Interviewer: The target is a BLUF domain-containing protein from Paracoccus, and the binder is a 64-residue minibinder.

Target sequence: MQLTRLIYASNHGGIKKEALDDILEESRRNNIRDDITGLLISSDEDFIQLIEGGRTVISNCFMRIMQDTRHRYINVLLTQGVDSRLFPKWSMRNVDVTNLKKDIIDKYWSKGAFDSQEMAHADIEALFLRFSDVR

Starting binder: MKYDKIDTAILPKEEDDGERQLFLDLVKAIKKHYEELKKKVPAELEIEDSPEAIKLTLKLRKRR

Predicted complex (target, then binder):
Amino acid sequence: MQLTRLIYASNHGGIKKEALDDILEESRRNNIRDDITGLLISSDEDFIQLIEGGRTVISNCFMRIMQDTRHRYINVLLTQGVDSRLFPKWSMRNVDVTNLKKDIIDKYWSKGAFDSQEMAHADIEALFLRFSDVR
Amino acid sequence: MKYDKIDTAILPKEEDDGERQLFLDLVKAIKKHYEELKKKVPAELEIEDSPEAIKLTLKLRKRR
Repeated sequence: MQLTRLIYASNHGGIKKEALDDILEESRRNNIRDDITGLLISSDEDFIQLIEGGRTVISNCFMRIMQDTRHRYINVLLTQGVDSRLFPKWSMRNVDVTNLKKDIIDKYWSKGAFDSQEMAHADIEALFLRFSDVR
Repeated sequence: MKYDKIDTAILPKEEDDGERQLFLDLVKAIKKHYEELKKKVPAELEIEDSPEAIKLTLKLRKRR
């Protein structure tokens, strides 16, 4: 079955740990139900998220994201049709931005906030491949 | 109470027509979900398809 992968950035405005935990708990519950997998990168004010699954459940998931005030200024970075998952064992893995490669942080978080305007596709892919159990 | 606004930009004029078409297929599915949303709350969906990006703007009024 062809999978859809969607990568997007959003601004959360500095939510607290409890709100992040609530987002993760909701996401994991919904994703287990819908067979969605992914990874959420969180920084002080921004999310960068990858989700993968069937086209219909991914579109419904994204529609829920569009309605969520904890996801502002949503910028879609990449949409792919893929044959296999990058995060097949994760309903939603959470990674802090400090775990990214330094050169990526320096380039796209140089002023403490994510600058998605001209992120190259190769940098987008590298951002997530670091944390995948690719075989 | 303010309406939520969501503005989505996609890939600029891309090198891979397959990726653009895949996103347009996703947009069709979003439109179907929007039609169901409209039945429950006041909402508007605006779609701008330009050489630079496809932008979706969802405006909705939260339930009373």

Where is the site?

Designer: It spans a target helix carrying R55, F62, M63, M66 and Q67, the following loop, and a strand running from I74 toward Q80. All structures and outcomes here are computed, with nothing measured experimentally. Each step is compared with the parent, the best design so far.

Interviewer: The first edit to the binder is L11F. What happens?

Designer: L11, on the binder's first strand, only grazes target V76. The edit is predicted to be harmless, with no gain, so leucine stays. The ring rests against target F62 and V76, but that extra hydrophobic contact apparently adds little.

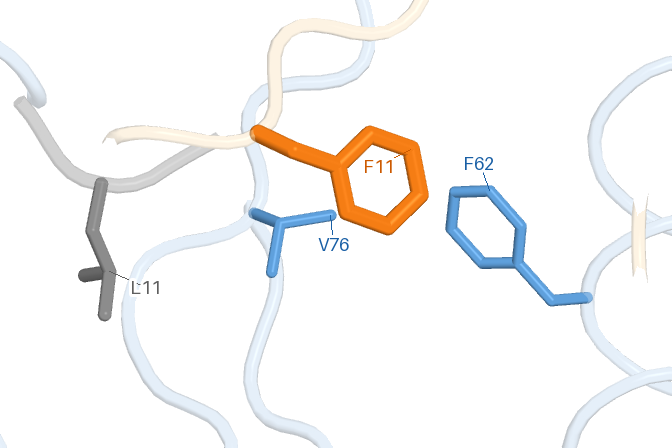
L11F near target F62 and V76, with the old binder overlaid on the new pose, the old side chain gray, the new one orange and target residues blue. Only one of the repeated predictions is pictured each time, with dashes for its possible hydrogen bonds; the text counts only contacts that most of the models share.

Interviewer: And L11Y, replacing that same leucine beside V76?

Designer: That is a predicted gain, and it becomes the parent. Tyrosine still only brushes V76, while binder Y34 picks up target M63. The comparison with phenylalanine suggests the hydroxyl matters, though the contacts do not show how.

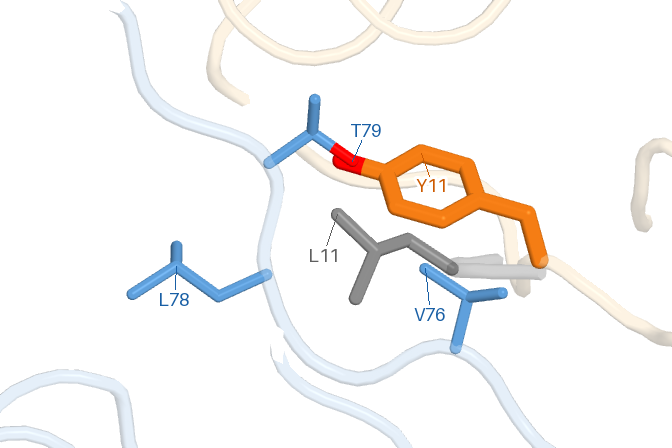
L11Y near target V76, L78 and T79, with the old binder overlaid on the new pose.

Interviewer: What about K5H, earlier on that strand?

Designer: K5 has no lasting contact with the target. Histidine is expected to enhance affinity and is kept. It hydrogen-bonds to the backbone of target M66 and lies against Q67, D68 and T69, while binder K62 gains a bond to the Q67 backbone. A compact polar group probably settles at this helix end more readily than flexible lysine.

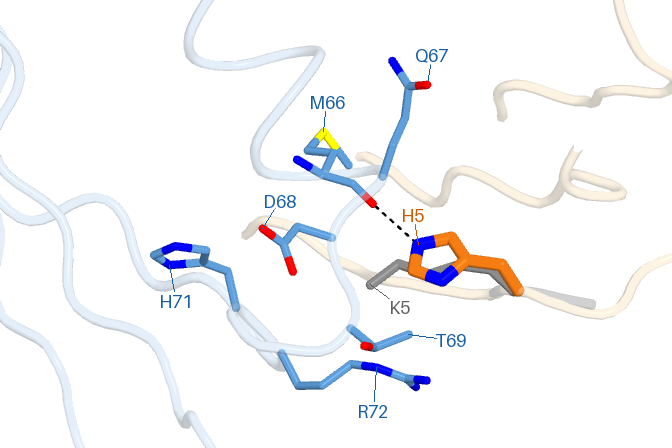
K5H with target M66, Q67, D68 and T69.

Interviewer: How does D7N fare?

Designer: Binder D7 lies against target R72 and hydrogen-bonds to the Y73 backbone. Predicted binding is stronger with asparagine, which carries forward. N7 bonds to the backbone at target M66, H71 and Y73. Its amide can donate hydrogen bonds as well as accept them, so it likely satisfies carbonyls that aspartate cannot.

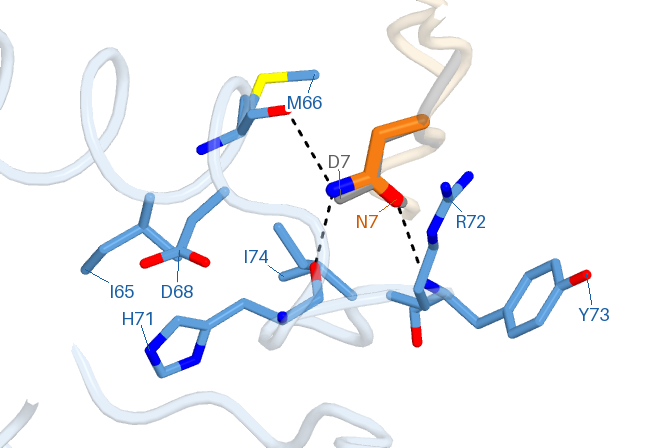
D7N among target M66, H71, R72, Y73 and their neighbours.

Interviewer: On the binder's third strand, what does L56I do?

Designer: L56 touches target M66. Predicted binding is about unchanged, and the parent stands. Isoleucine reaches M66 too, so either hydrophobic shape seems to serve, despite lost contacts at binder I30 and L58.

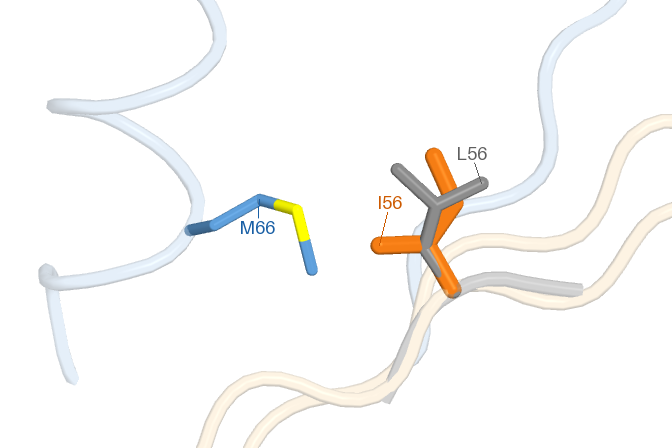
L56I beside target M66.

Interviewer: What if D25H and L58M come together?

Designer: D25, on the binder's helix, skims target R55, while L58 on the third strand nestles against M63, M66 and Q67. The pair is a predicted loss and is dropped. H25 remains marginal, and M58 retains only M63. Reduced packing at 58 is a plausible cause, but neither edit is tested alone.

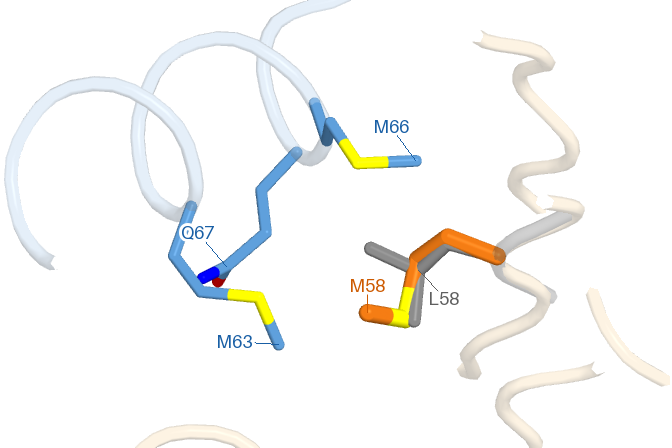
L58M with target M63, M66 and Q67.

Interviewer: Back on the first strand, what about A9M?

Designer: A9 sits against target F62, M66 and I74. Methionine is expected to reduce affinity, so alanine stays. M9 keeps those partners and adds V76, but binder L58 loses target Q67. The larger side chain may crowd a spot that alanine already fits.

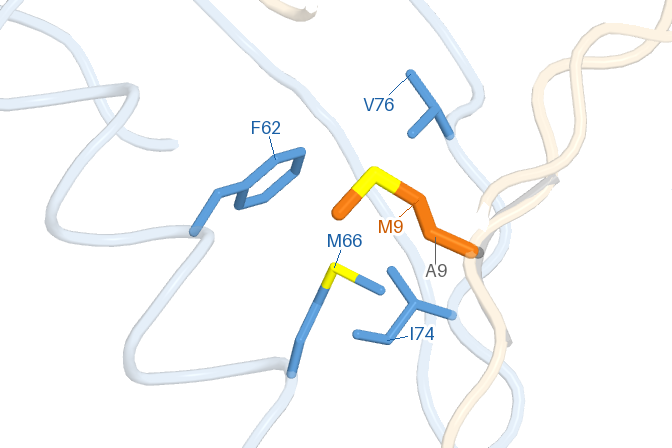
A9M among target F62, M66, I74 and V76.

Interviewer: How does H5Y compare with the parent?

Designer: H5 bonds to the target's M66 backbone and touches Q67 through T69. The swap is predicted to be neutral and is not adopted. Tyrosine preserves those contacts, adding packing on M66 and a bond to the D68 backbone. Histidine may already supply what this position needs.

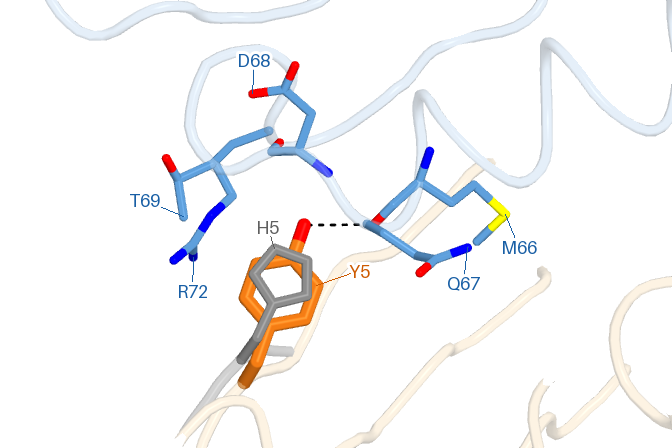
H5Y beside target M66, Q67, D68, T69 and R72.

Interviewer: And N7L?

Designer: N7 holds the target backbone at M66, H71 and Y73. Replacing it brings a large predicted loss, so it stays. Leucine meets target F62, M66 and I74 instead, and binder H5, I30 and H33 lose contacts as well. Hydrophobic packing apparently cannot make up for leaving those backbone groups without their partner.

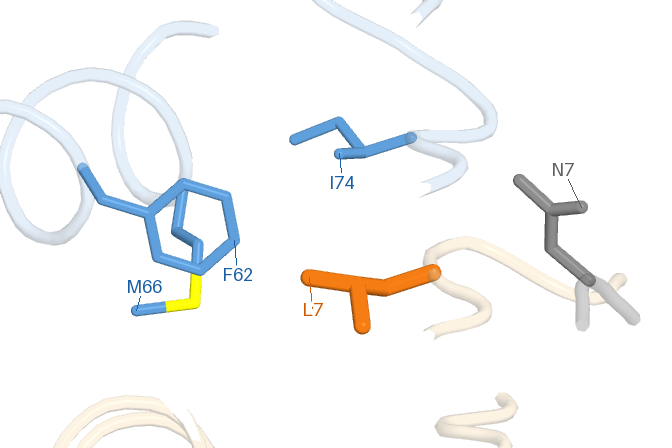
N7L near target F62, M66 and I74, with the old binder overlaid on the new pose.

Interviewer: What comes of L60D?

Designer: L60, on the binder's third strand, leans on target Q67. Predicted binding is much weaker, and the edit is discarded. Aspartate hardly reaches Q67, and binder H33 loses hydrogen bonds to target T56 and S59. Although glutamine has a polar tip, its methylene groups probably favor leucine's cover over a short, charged neighbour.

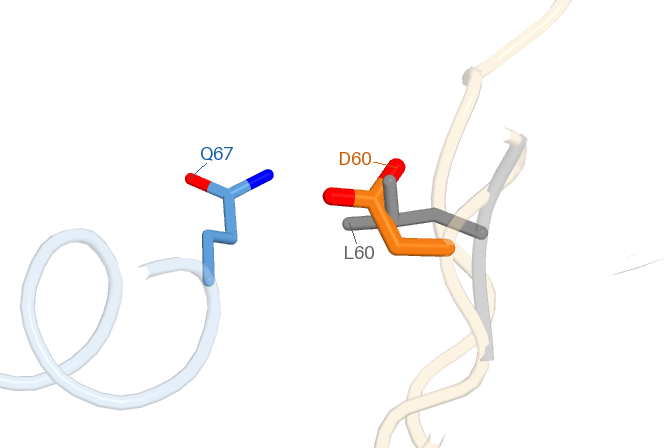
L60D beside target Q67.

Interviewer: What about L37V, on the binder's helix?

Designer: L37 also rests on target Q67. This edit is predicted to be very harmful and is left behind. Valine makes no stable target contact, and packing shifts elsewhere, with binder F23 gaining partners while H5, A9 and L26 lose some. Valine is likely too short, and its branching near the backbone also suits helices less well.

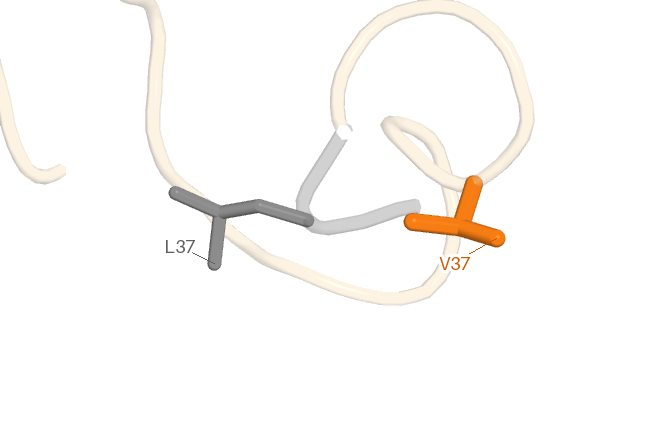
L37V, with the old binder overlaid on the new pose and no target residue near enough to draw.

Interviewer: How does the step with T8W turn out?

Designer: Binder T8 pairs with target I74 through a backbone-to-backbone hydrogen bond. Tryptophan is expected to reduce affinity sharply, so threonine remains. The variant cannot be placed reliably on the target, leaving no contacts to interpret. Its bulk may disturb the pairing of the strands.

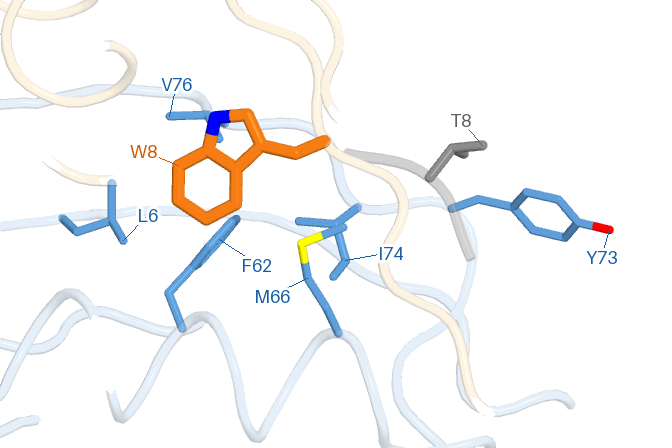
T8W overlaid on the earlier design's pose, near target residues including Y73, I74 and V76.

Interviewer: What do E19D and A29D do together?

Designer: Both are on the binder's helix. E19 touches target L78 and T79 and bonds to the T79 backbone, while A29 just reaches S59. The pair is predicted to be helpful, and both enter the parent. D19 keeps only packing on T79, whereas D29 lies against S59 and forms a salt bridge with target R55, which binder L26 now touches too. The charge pairing is a plausible explanation, though this step cannot separate the edits.

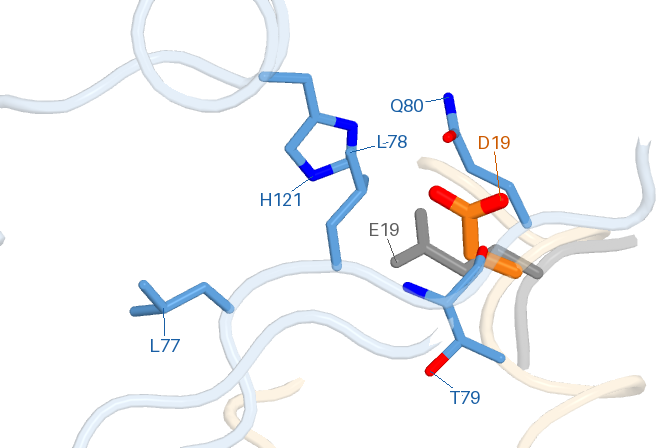
E19D near target L78, T79 and Q80.

Interviewer: And H5N?

Designer: In this parent, H5 bonds to the backbone of target M66 and Q67 and lies along Q67 through T69. Predicted affinity holds level, and histidine is retained. Asparagine keeps only the Q67 backbone bond. Since histidine, tyrosine and asparagine all serve, hydrogen bonding at this helix end may matter more than ring packing.

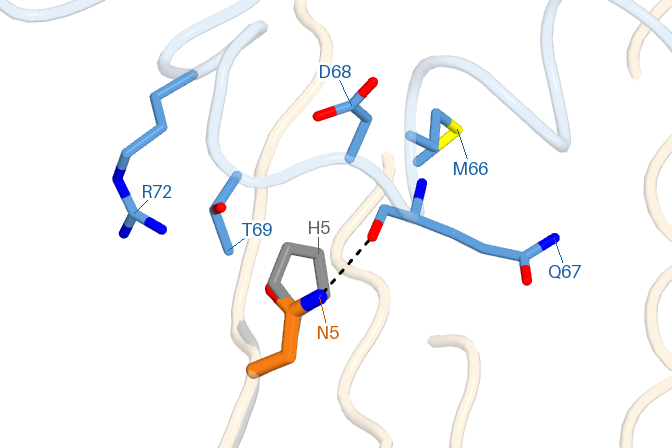
H5N beside target M66, Q67, D68, T69 and R72.

Interviewer: What happens with L56H plus L60F?

Designer: These binder leucines cover target M66 and Q67, respectively. The predicted loss is large, and neither edit is kept. No trustworthy bound arrangement emerges. A polar ring beside methionine or a bulky ring at 60 could be responsible, as could both.

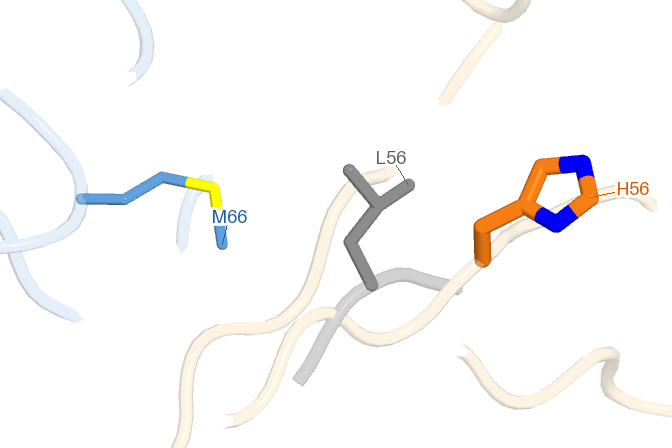
L56H overlaid on the earlier design's pose, beside target M66.

Interviewer: What does I6L do?

Designer: I6, on the binder's first strand, has only glancing contact with target R72. The edit is predicted to be harmless but offers no advantage, so the parent stays. The L6 backbone bonds to R72, while binder H5 loses its bond to the Q67 backbone, perhaps an even trade.

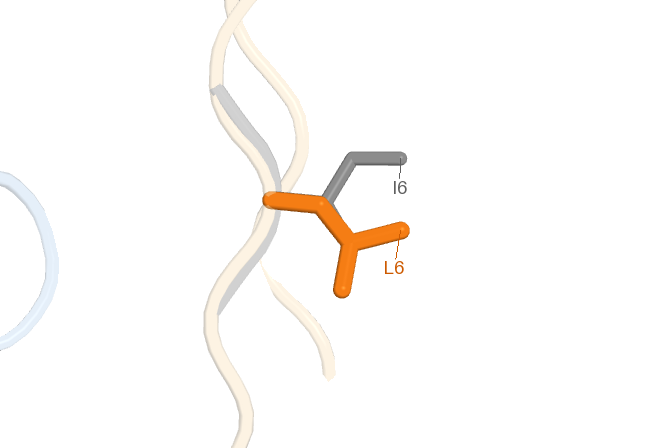
I6L, with no target residue near enough to draw.

Interviewer: And E14P, in a binder loop?

Designer: E14 lightly brushes target H121. There is no appreciable predicted change, and proline is not taken up. It has no persistent target contact. Binder Y11 gains contacts with target L78 and T79 while binder D25 loses a salt bridge to R55, and these shifts may cancel.

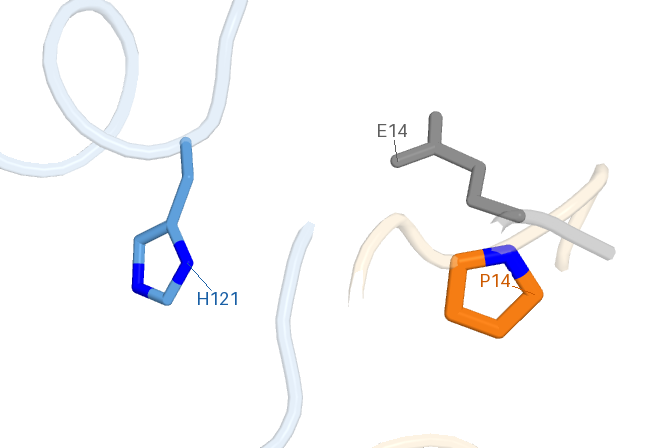
E14P near target H121.

Interviewer: How about T8I with D19K?

Designer: Binder T8 pairs with the target's I74 backbone, and D19 touches T79. Predicted binding is much the same, leaving the parent in place. I8 preserves the pairing, while K19 lies against target L78 and bonds to T79 through its own backbone. Unless the edits offset each other, this suggests that position 8 accepts a threonine-like shape and position 19 need not be acidic.

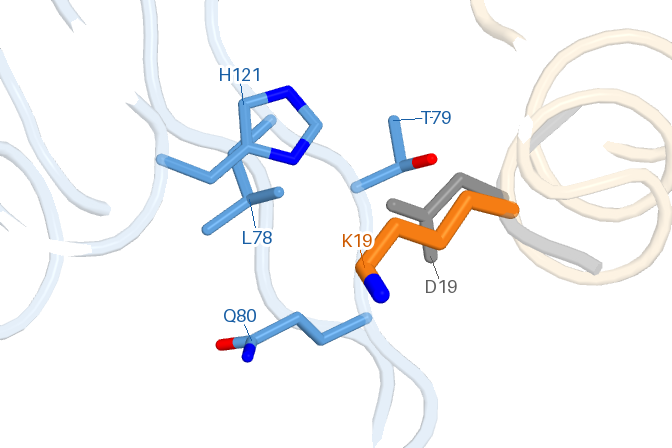
D19K near target L78, T79, Q80 and H121.

Interviewer: Which design is best overall?

Designer: The one carrying K5H, D7N, L11Y, E19D and A29D. Its predicted binding is far stronger than the starting binder's, and its interface is modelled with confidence.

Final sequence: MKYDHINTAIYPKEEDDGDRQLFLDLVKDIKKHYEELKKKVPAELEIEDSPEAIKLTLKLRKRR

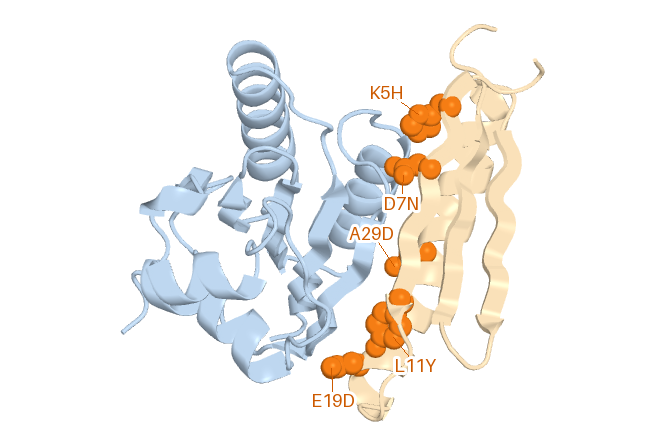
The final complex, with the target pale blue, the binder pale orange and side chains that differ from the start as orange spheres.

Interviewer: So what does this target want from a binder?

Designer: The predictions favor a first strand whose backbone, at binder positions 8 and 10, pairs with target I74 and V76. Along it they favor a neutral hydrogen-bonding side chain at 5 and asparagine at 7, both engaging the target's backbone where its helix turns into a loop. Small alanine suits 9, and tyrosine suits 11 for reasons that remain unclear.

Against the target helix, they favor leucines at binder 37, 58 and 60 around Q67, and leucine or isoleucine at 56 on M66. Binder I30, H33 and Y34 extend that cover across target S59, N60, F62 and M63. Aspartate at 29 complements target R55, although its predicted benefit is seen only together with E19D.

They disfavor replacing the amide at 7 with leucine, placing bulky side chains at 8 or 9, shortening 37, or putting an acid at 60. Extra contacts alone are a poor guide, since several variants add them without any predicted gain.